The binder covered a mostly helical surface of a TlpA family protein disulfide reductase from Solimonas, where exposed hydrophobic side chains lay among charged and polar ones. All structures and binding effects described here were predicted by computation, and none was measured.

Target sequence: MKKSVVVAALWAAFIVSGAHASESAVPQIGDMPIALNDFGNDQHGEPIDLNALHGQVVVLTFWASWCGPCLNEMDTLGRLAQVPAAQGKLAIVAMNYHESWDLFRRIKIVFKTLPLTLGWASTGLTGKYGVKSIPNMFIIGKDGRIAEHHVGYSEKSLDHFIDEINELLNAPPSAGQSATGS

Starting minibinder, 71 residues: VINLRITRSADDDDDEDFTFDSFFERALEVLNASGGDGDSDFDDDAYDLSAVDELIEAYQAERDRRYSIEA

A model of the two together, with the target as the first chain:
């Protein structure tokens, strides 16, 4: 008894469905920042506008008051941004992750002497950025593209971030590579 | 060439309690204690900010004694 295997066109069963379809394009290294209207206002009532920071190295970080590593990172980043050589060249945008508005209004006072842009992150913003844990940091180069993305804490994270920031601060402007978006 | 860095003082003690997050916890304690009876307008109360401002200034003075920032 011979069982004939009907070689049906398995070509119609190609697994193209969904394998390439990530419907939610969370920002990747090399991408422009997204959701630019979802950042709200800073601690001074001014709109947080990442487009206005184009040409600077921008650190976009998500934090909360219960996140000790986040707090230590923000102090260090704020201190680096204070030096004259960094002014107008390094910007820190620190988005509060899912704490109440009333708590955020209080705790931001502790940062008042640091040159941080402080915002309150909506669930829409954090969803679009794929933020599920903190610390969560995006380092944006002078071309306005995400150069680095870091999630979580390690013992050497601060020294590593400073090295990356210095490298990006010294990189030539990539105007020819990224100018199409302006 | 820009080279941002933080340099620790050579006579620095290995004091793990001197961190920003430890300071932040103390700052919250001072802030809460100053208005701890739960007045709904607490966030806008000027006398709570005075106590926290003194603590911030003391933290920054000690931090600057221990560390320098260079470019």
């Amino acid at each position: 008894m011979k069982k004939s295997v009907v070689v049906a066109a398995l070509w119609a069963a190609f697994i193209v469905s969904g394998a390439h379809a990530s419907e939610s394009a969370v920002p990747q290294i090399g991408d422009m920042p997204i959701a630019l209207n979802d950042f709200g206002n800073d601690q001074h009532g001014e709109p947080i506008d990442l487009n206005a920071l184009h040409g600077q190295v921008v650190v976009l970080t998500f934090w909360a008051s219960w996140c000790g590593p986040c707090l230590n990172e923000m102090d260090t980043l704020g201190r680096l941004a204070q030096v004259p050589a960094a002014q107008g060249k390094l910007a820190i945008v620190a988005m509060n992750y899912h704490e109440s508005w009333d708590l955020f209004r209080r705790i931001k006072i502790v940062f008042k002497t640091l040159p941080l842009t402080l915002g309150w992150a909506s669930t829409g913003l954090t969803g679009k950025y794929g933020v599920k844990s903190i610390p969560n940091m995006f380092i944006i180069g002078k071309d306005g593209r995400i150069a680095e993305h870091h999630v979580g804490y390690s013992e050497k994270s601060l020294d590593h971030f400073i090295d990356e920031i210095n490298e990006l601060l010294n990189a030539p402007p990539s105007a020819g590579q990224s100018a199409t978006g302006s | 060439v820009i080279n941002l860095r933080i340099t620790r003082s050579a006579d620095d003690d290995d004091d793990e309690d001197f961190t920003f997050d430890s300071f932040f916890e103390r700052a919250l304690e001072v802030l809460n204690a100053s208005g701890g009876d739960g007045d709904s307008d607490f966030d806008d109360d000027a006398y709570d900010l005075s106590a926290v401002d003194e603590l911030i200034e003391a933290y920054q003075a000690e931090r600057d004694r221990r560390y320098s920032i260079e470019a």

The binder's N-terminal loop and first strand lay along target T76, L80, N166 and L169. Its first helix covered target L71, N72, I107, V110 and F111, and its second faced target D75, R79 and K112. Each variant was built on the current lead, initially the starting design, and compared with it. Mutations always refer to the binder.

The first variant was N3->T + L4->A + D44->E + D53->S, and its predicted binding outlook was negative. A4 reached target V83 and kept L80, but lost the leucine's contacts with A86 and L169. T3 gave up a hydrogen bond to target N166, S53 reduced the salt bridge with target K112 to a hydrogen bond, and position 44 stayed off the interface. Lost hydrophobic packing was a plausible cost, though it was not tested alone.

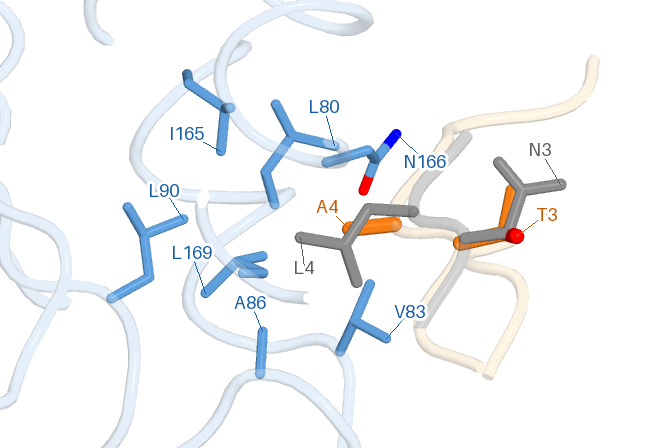
L4->A and N3->T near target L80, V83, N166 and L169, with old side chains gray, new ones orange and target residues blue. Here and below, any dashes link polar atoms that lie close in one sampled model; the text counts only contacts that most of the models share.

Relative to the current lead, L4->W + F20->V + D21->I + Y67->F greatly weakened the predicted association. The complex could not be modelled reliably, so the new contacts were unknown. Tryptophan may have crowded the site beside target L80 and L169, or valine may have been too small to cover target L71 and F111 as F20 had.

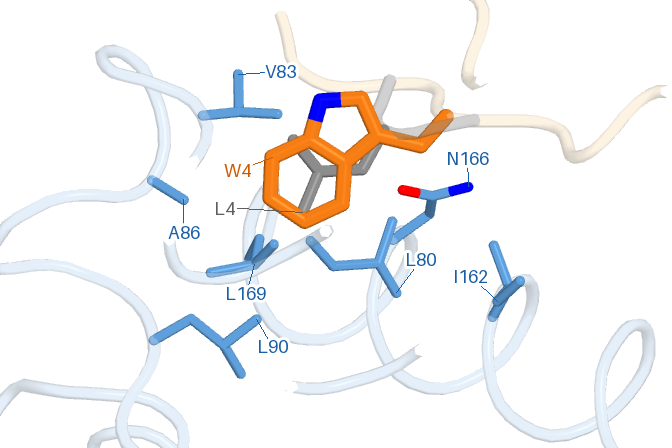
L4->W beside target L80, A86 and L169.

After F20->E + F24->Y + L31->I + Q60->S, the binder was expected to bind more loosely. E20 lost contact with target D75 and F111, and Y24 with target S65 and I107. I31 added target I109, while S60 moved its hydrogen bonding from target T113 to R79. Bringing a carboxylate and a hydroxyl onto a largely nonpolar patch probably outweighed any gains.

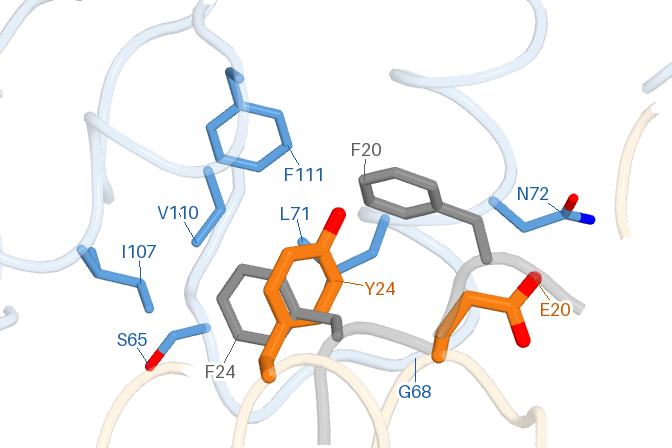
F24->Y and F20->E near target L71, I107, V110 and F111.

For F20->Y + F23->R + D43->N + A71->S, the computed outlook was strongly negative, and no trustworthy binding arrangement emerged. D43 and A71 had only grazed the target, whereas F20 had rested against its L71 and F111, and F23 against its V110. Added polarity at those phenylalanines was therefore the likelier cause.

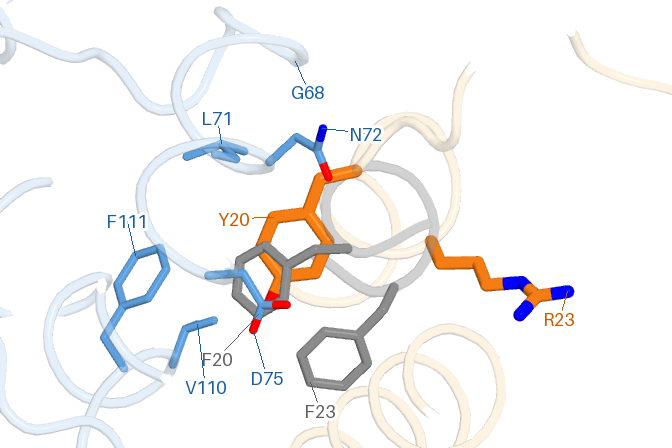
F20->Y and F23->R near target L71, D75, V110 and F111.

F42->Q left the predicted association about the same. The loop phenylalanine had leaned on target R106, and glutamine found no lasting partner, which suggested that this contact contributed little.

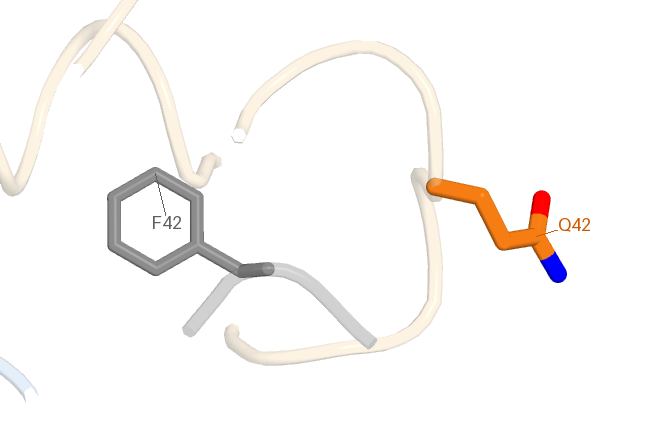
F42->Q, with the old binder laid onto the new pose and no target residue close enough to draw.

After Y59->K, the binder was predicted to bind far more loosely. Y59 had hydrogen-bonded to target D75, and lysine formed no stable contact despite its complementary charge. Binder F20 also lost its backbone hydrogen bond to target N72. The rigid ring probably positioned its hydroxyl, and perhaps supported its neighbours, in a way a flexible chain could not.

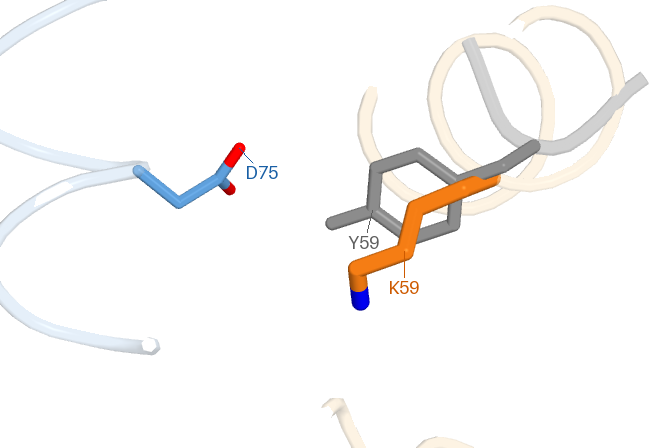
Y59->K beside target D75.

N3->H had a neutral predicted outlook. The hydrogen bond to target N166 dwindled to a glancing contact, so it appeared dispensable.

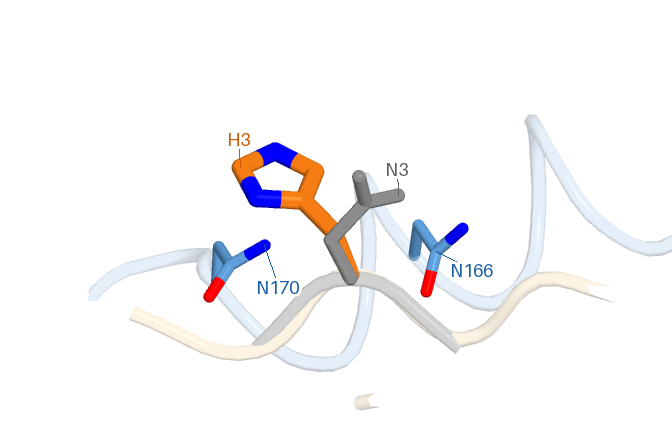
N3->H near target N166 and N170.

Relative to the current lead, I69->L did not appreciably alter the modelled association. Leucine lay against target R79 and V83 just as isoleucine had, consistent with a site that accepted either shape.

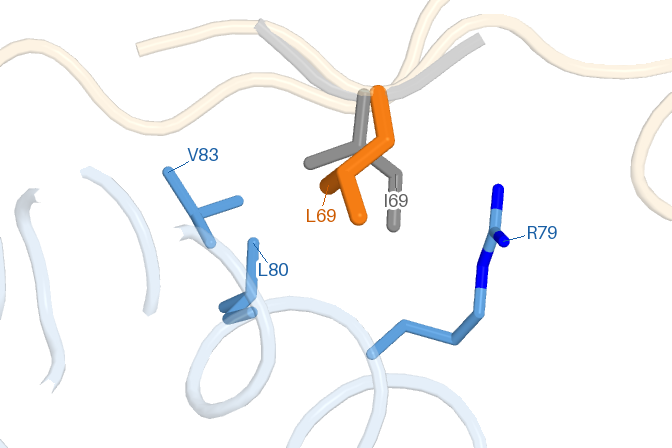
I69->L near target R79, L80 and V83.

After R63->F, the binder was expected to bind tighter. Arginine had formed a salt bridge with target D75, but had also held its positive charge close to target R79. Phenylalanine gave up the bridge and kept the packing against R79, while binder I56 gained contact with target T113. Removing the repulsion and offering R79 an aromatic face was apparently worth more than the ion pair. This variant became the current lead.

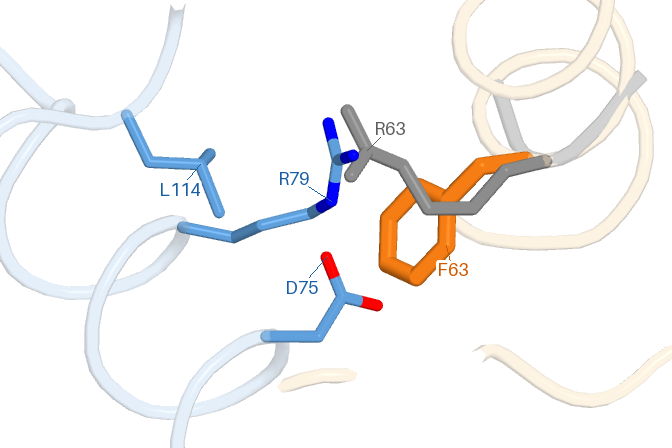
R63->F near target D75, R79 and L114.

For V1->Q + N32->D + G38->S + Q60->N, the computed outlook was positive. D32 turned a hydrogen bond with target R106 into a salt bridge. N60 hydrogen-bonded to target R79 and T113, where Q60 in the current lead had only brushed R79. Q1 settled against target N170, and S38 stayed clear of the interface. Better pairing with the arginines may have helped, but no mutation could be credited individually. All four were carried forward with F63 as the current lead.

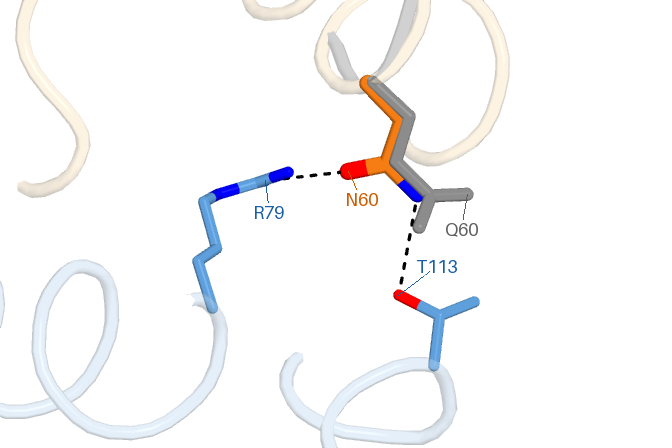
Q60->N between target R79 and T113.

Relative to that lead, I6->L + L28->H + D53->T + F63->Q sharply weakened the predicted association. L6 made only faint contact with target T76 and L80, and T53 lost target K112 altogether. H28 still met target I107 and Q63 still met target R79, but both replaced hydrophobic side chains with polar ones. These changes may have added up, and a new salt bridge from binder D64 to target R79 did not rescue the variant.

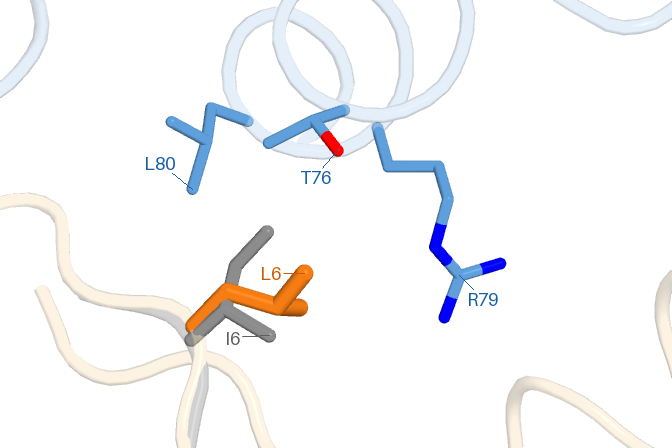
I6->L near target T76, R79 and L80.

After Q1->Y + I2->M + D21->L + F42->Y, looser binding was predicted. L21 kept target G68 but lost L71 and the hydrogen bonds to N72, and binder F20 lost its backbone bond to that asparagine too. Y1 stayed on target N170, M2 exchanged target K89 for A85, and Y42 left the interface. Disturbed bonding around target N72 was a reasonable suspect.

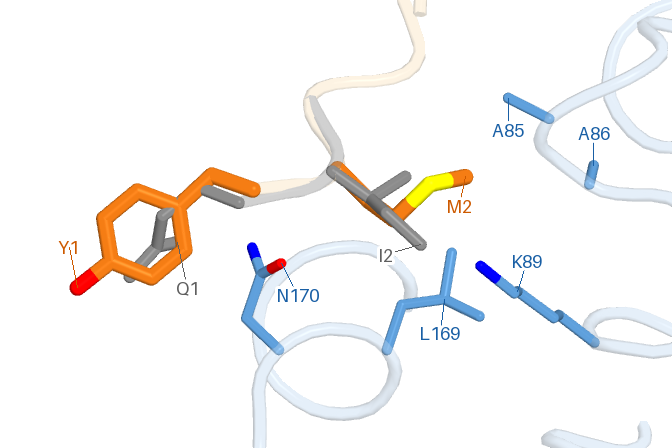
I2->M and Q1->Y near target A85, K89, L169 and N170.

The modelled outlook for D45->E was neutral. Neither acidic side chain made sustained contact with the target from this loop.

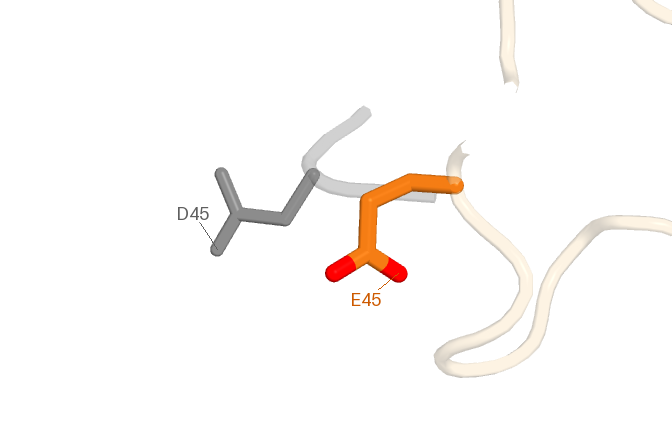
D45->E, with the old binder laid onto the new pose and no target residue within drawing range.

D21->A + F42->D + L49->V + A61->T left the predicted association essentially unchanged. Alanine lost the side-chain hydrogen bond to target N72 but, unlike leucine, preserved the backbone bond and the contact with target L71. This suggested that a close fit mattered more at position 21 than the carboxylate. D42 let go of target R105, R106 and I109, although new contacts from V49 to target I109 and from binder Y47 to target R106 may have compensated. T61 remained off the interface.

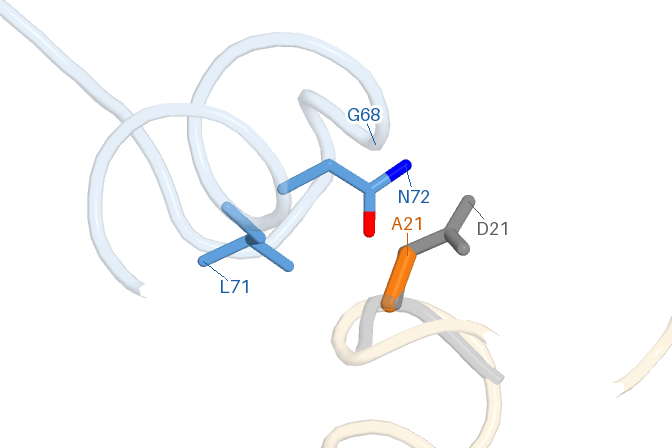
D21->A near target G68, L71 and N72.

After I6->V, the binder was expected to bind much as before. The shorter side chain only skimmed target T76 and L80, so loosening this contact seemed tolerable by itself.

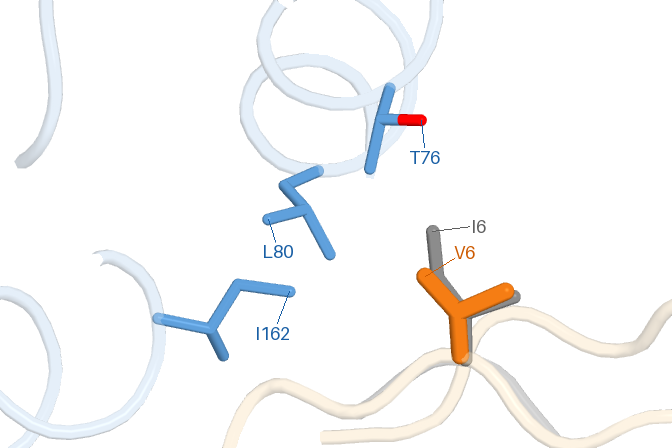
I6->V near target T76, L80 and I162.

D53->N had a neutral computed outlook. A hydrogen bond replaced the salt bridge with target K112, implying that the charge was not essential.

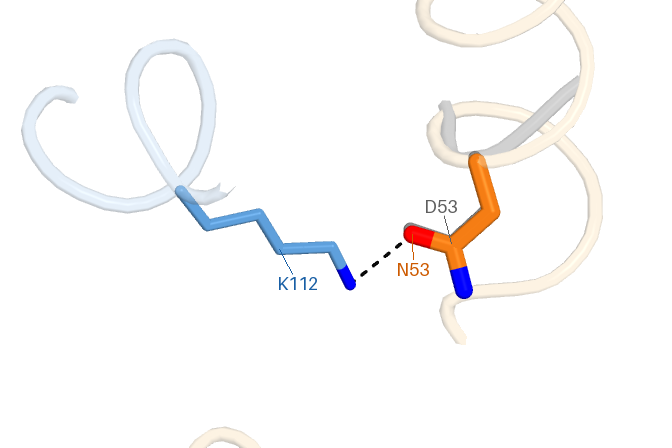
D53->N beside target K112.

The best design overall carried V1->Q + N32->D + G38->S + Q60->N + R63->F. It was predicted to bind better than the starting design, and its interface was modelled with confidence.

Final sequence: QINLRITRSADDDDDEDFTFDSFFERALEVLDASGGDSDSDFDDDAYDLSAVDELIEAYNAEFDRRYSIEA

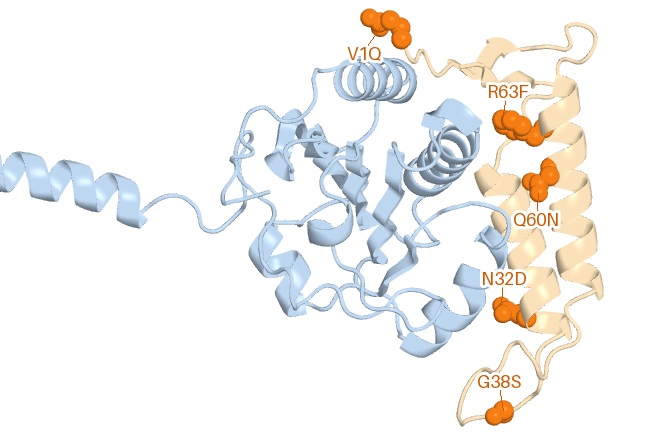
The final complex, with the target pale blue, the binder pale orange and side chains that differ from the start as orange spheres.

Overall, the predictions favored hydrophobic cover from binder F20, F23 and F24 over target L71, I107, V110 and F111, and a leucine at binder position 4 against target L80 and L169. Every variant that altered those binder residues fared worse, although always alongside other mutations. The clearest evidence came from single mutations, which favored tyrosine over lysine at position 59, facing target D75, and phenylalanine over arginine at position 63, beside target R79.

Around this core, the predictions favored aspartate at binder position 32 for target R106 and asparagine at 60 for target R79 and T113, as part of a combined change. Position 21 appeared to suit a small residue that preserved backbone bonding to target N72, while positions 3, 6, 42, 45, 53 and 69 each tolerated a substitution. The features to avoid, on these predictions, were polar groups on the hydrophobic patch, bulky aliphatic side chains at position 21, and positive charge at positions 59 and 63, even with target D75 close by.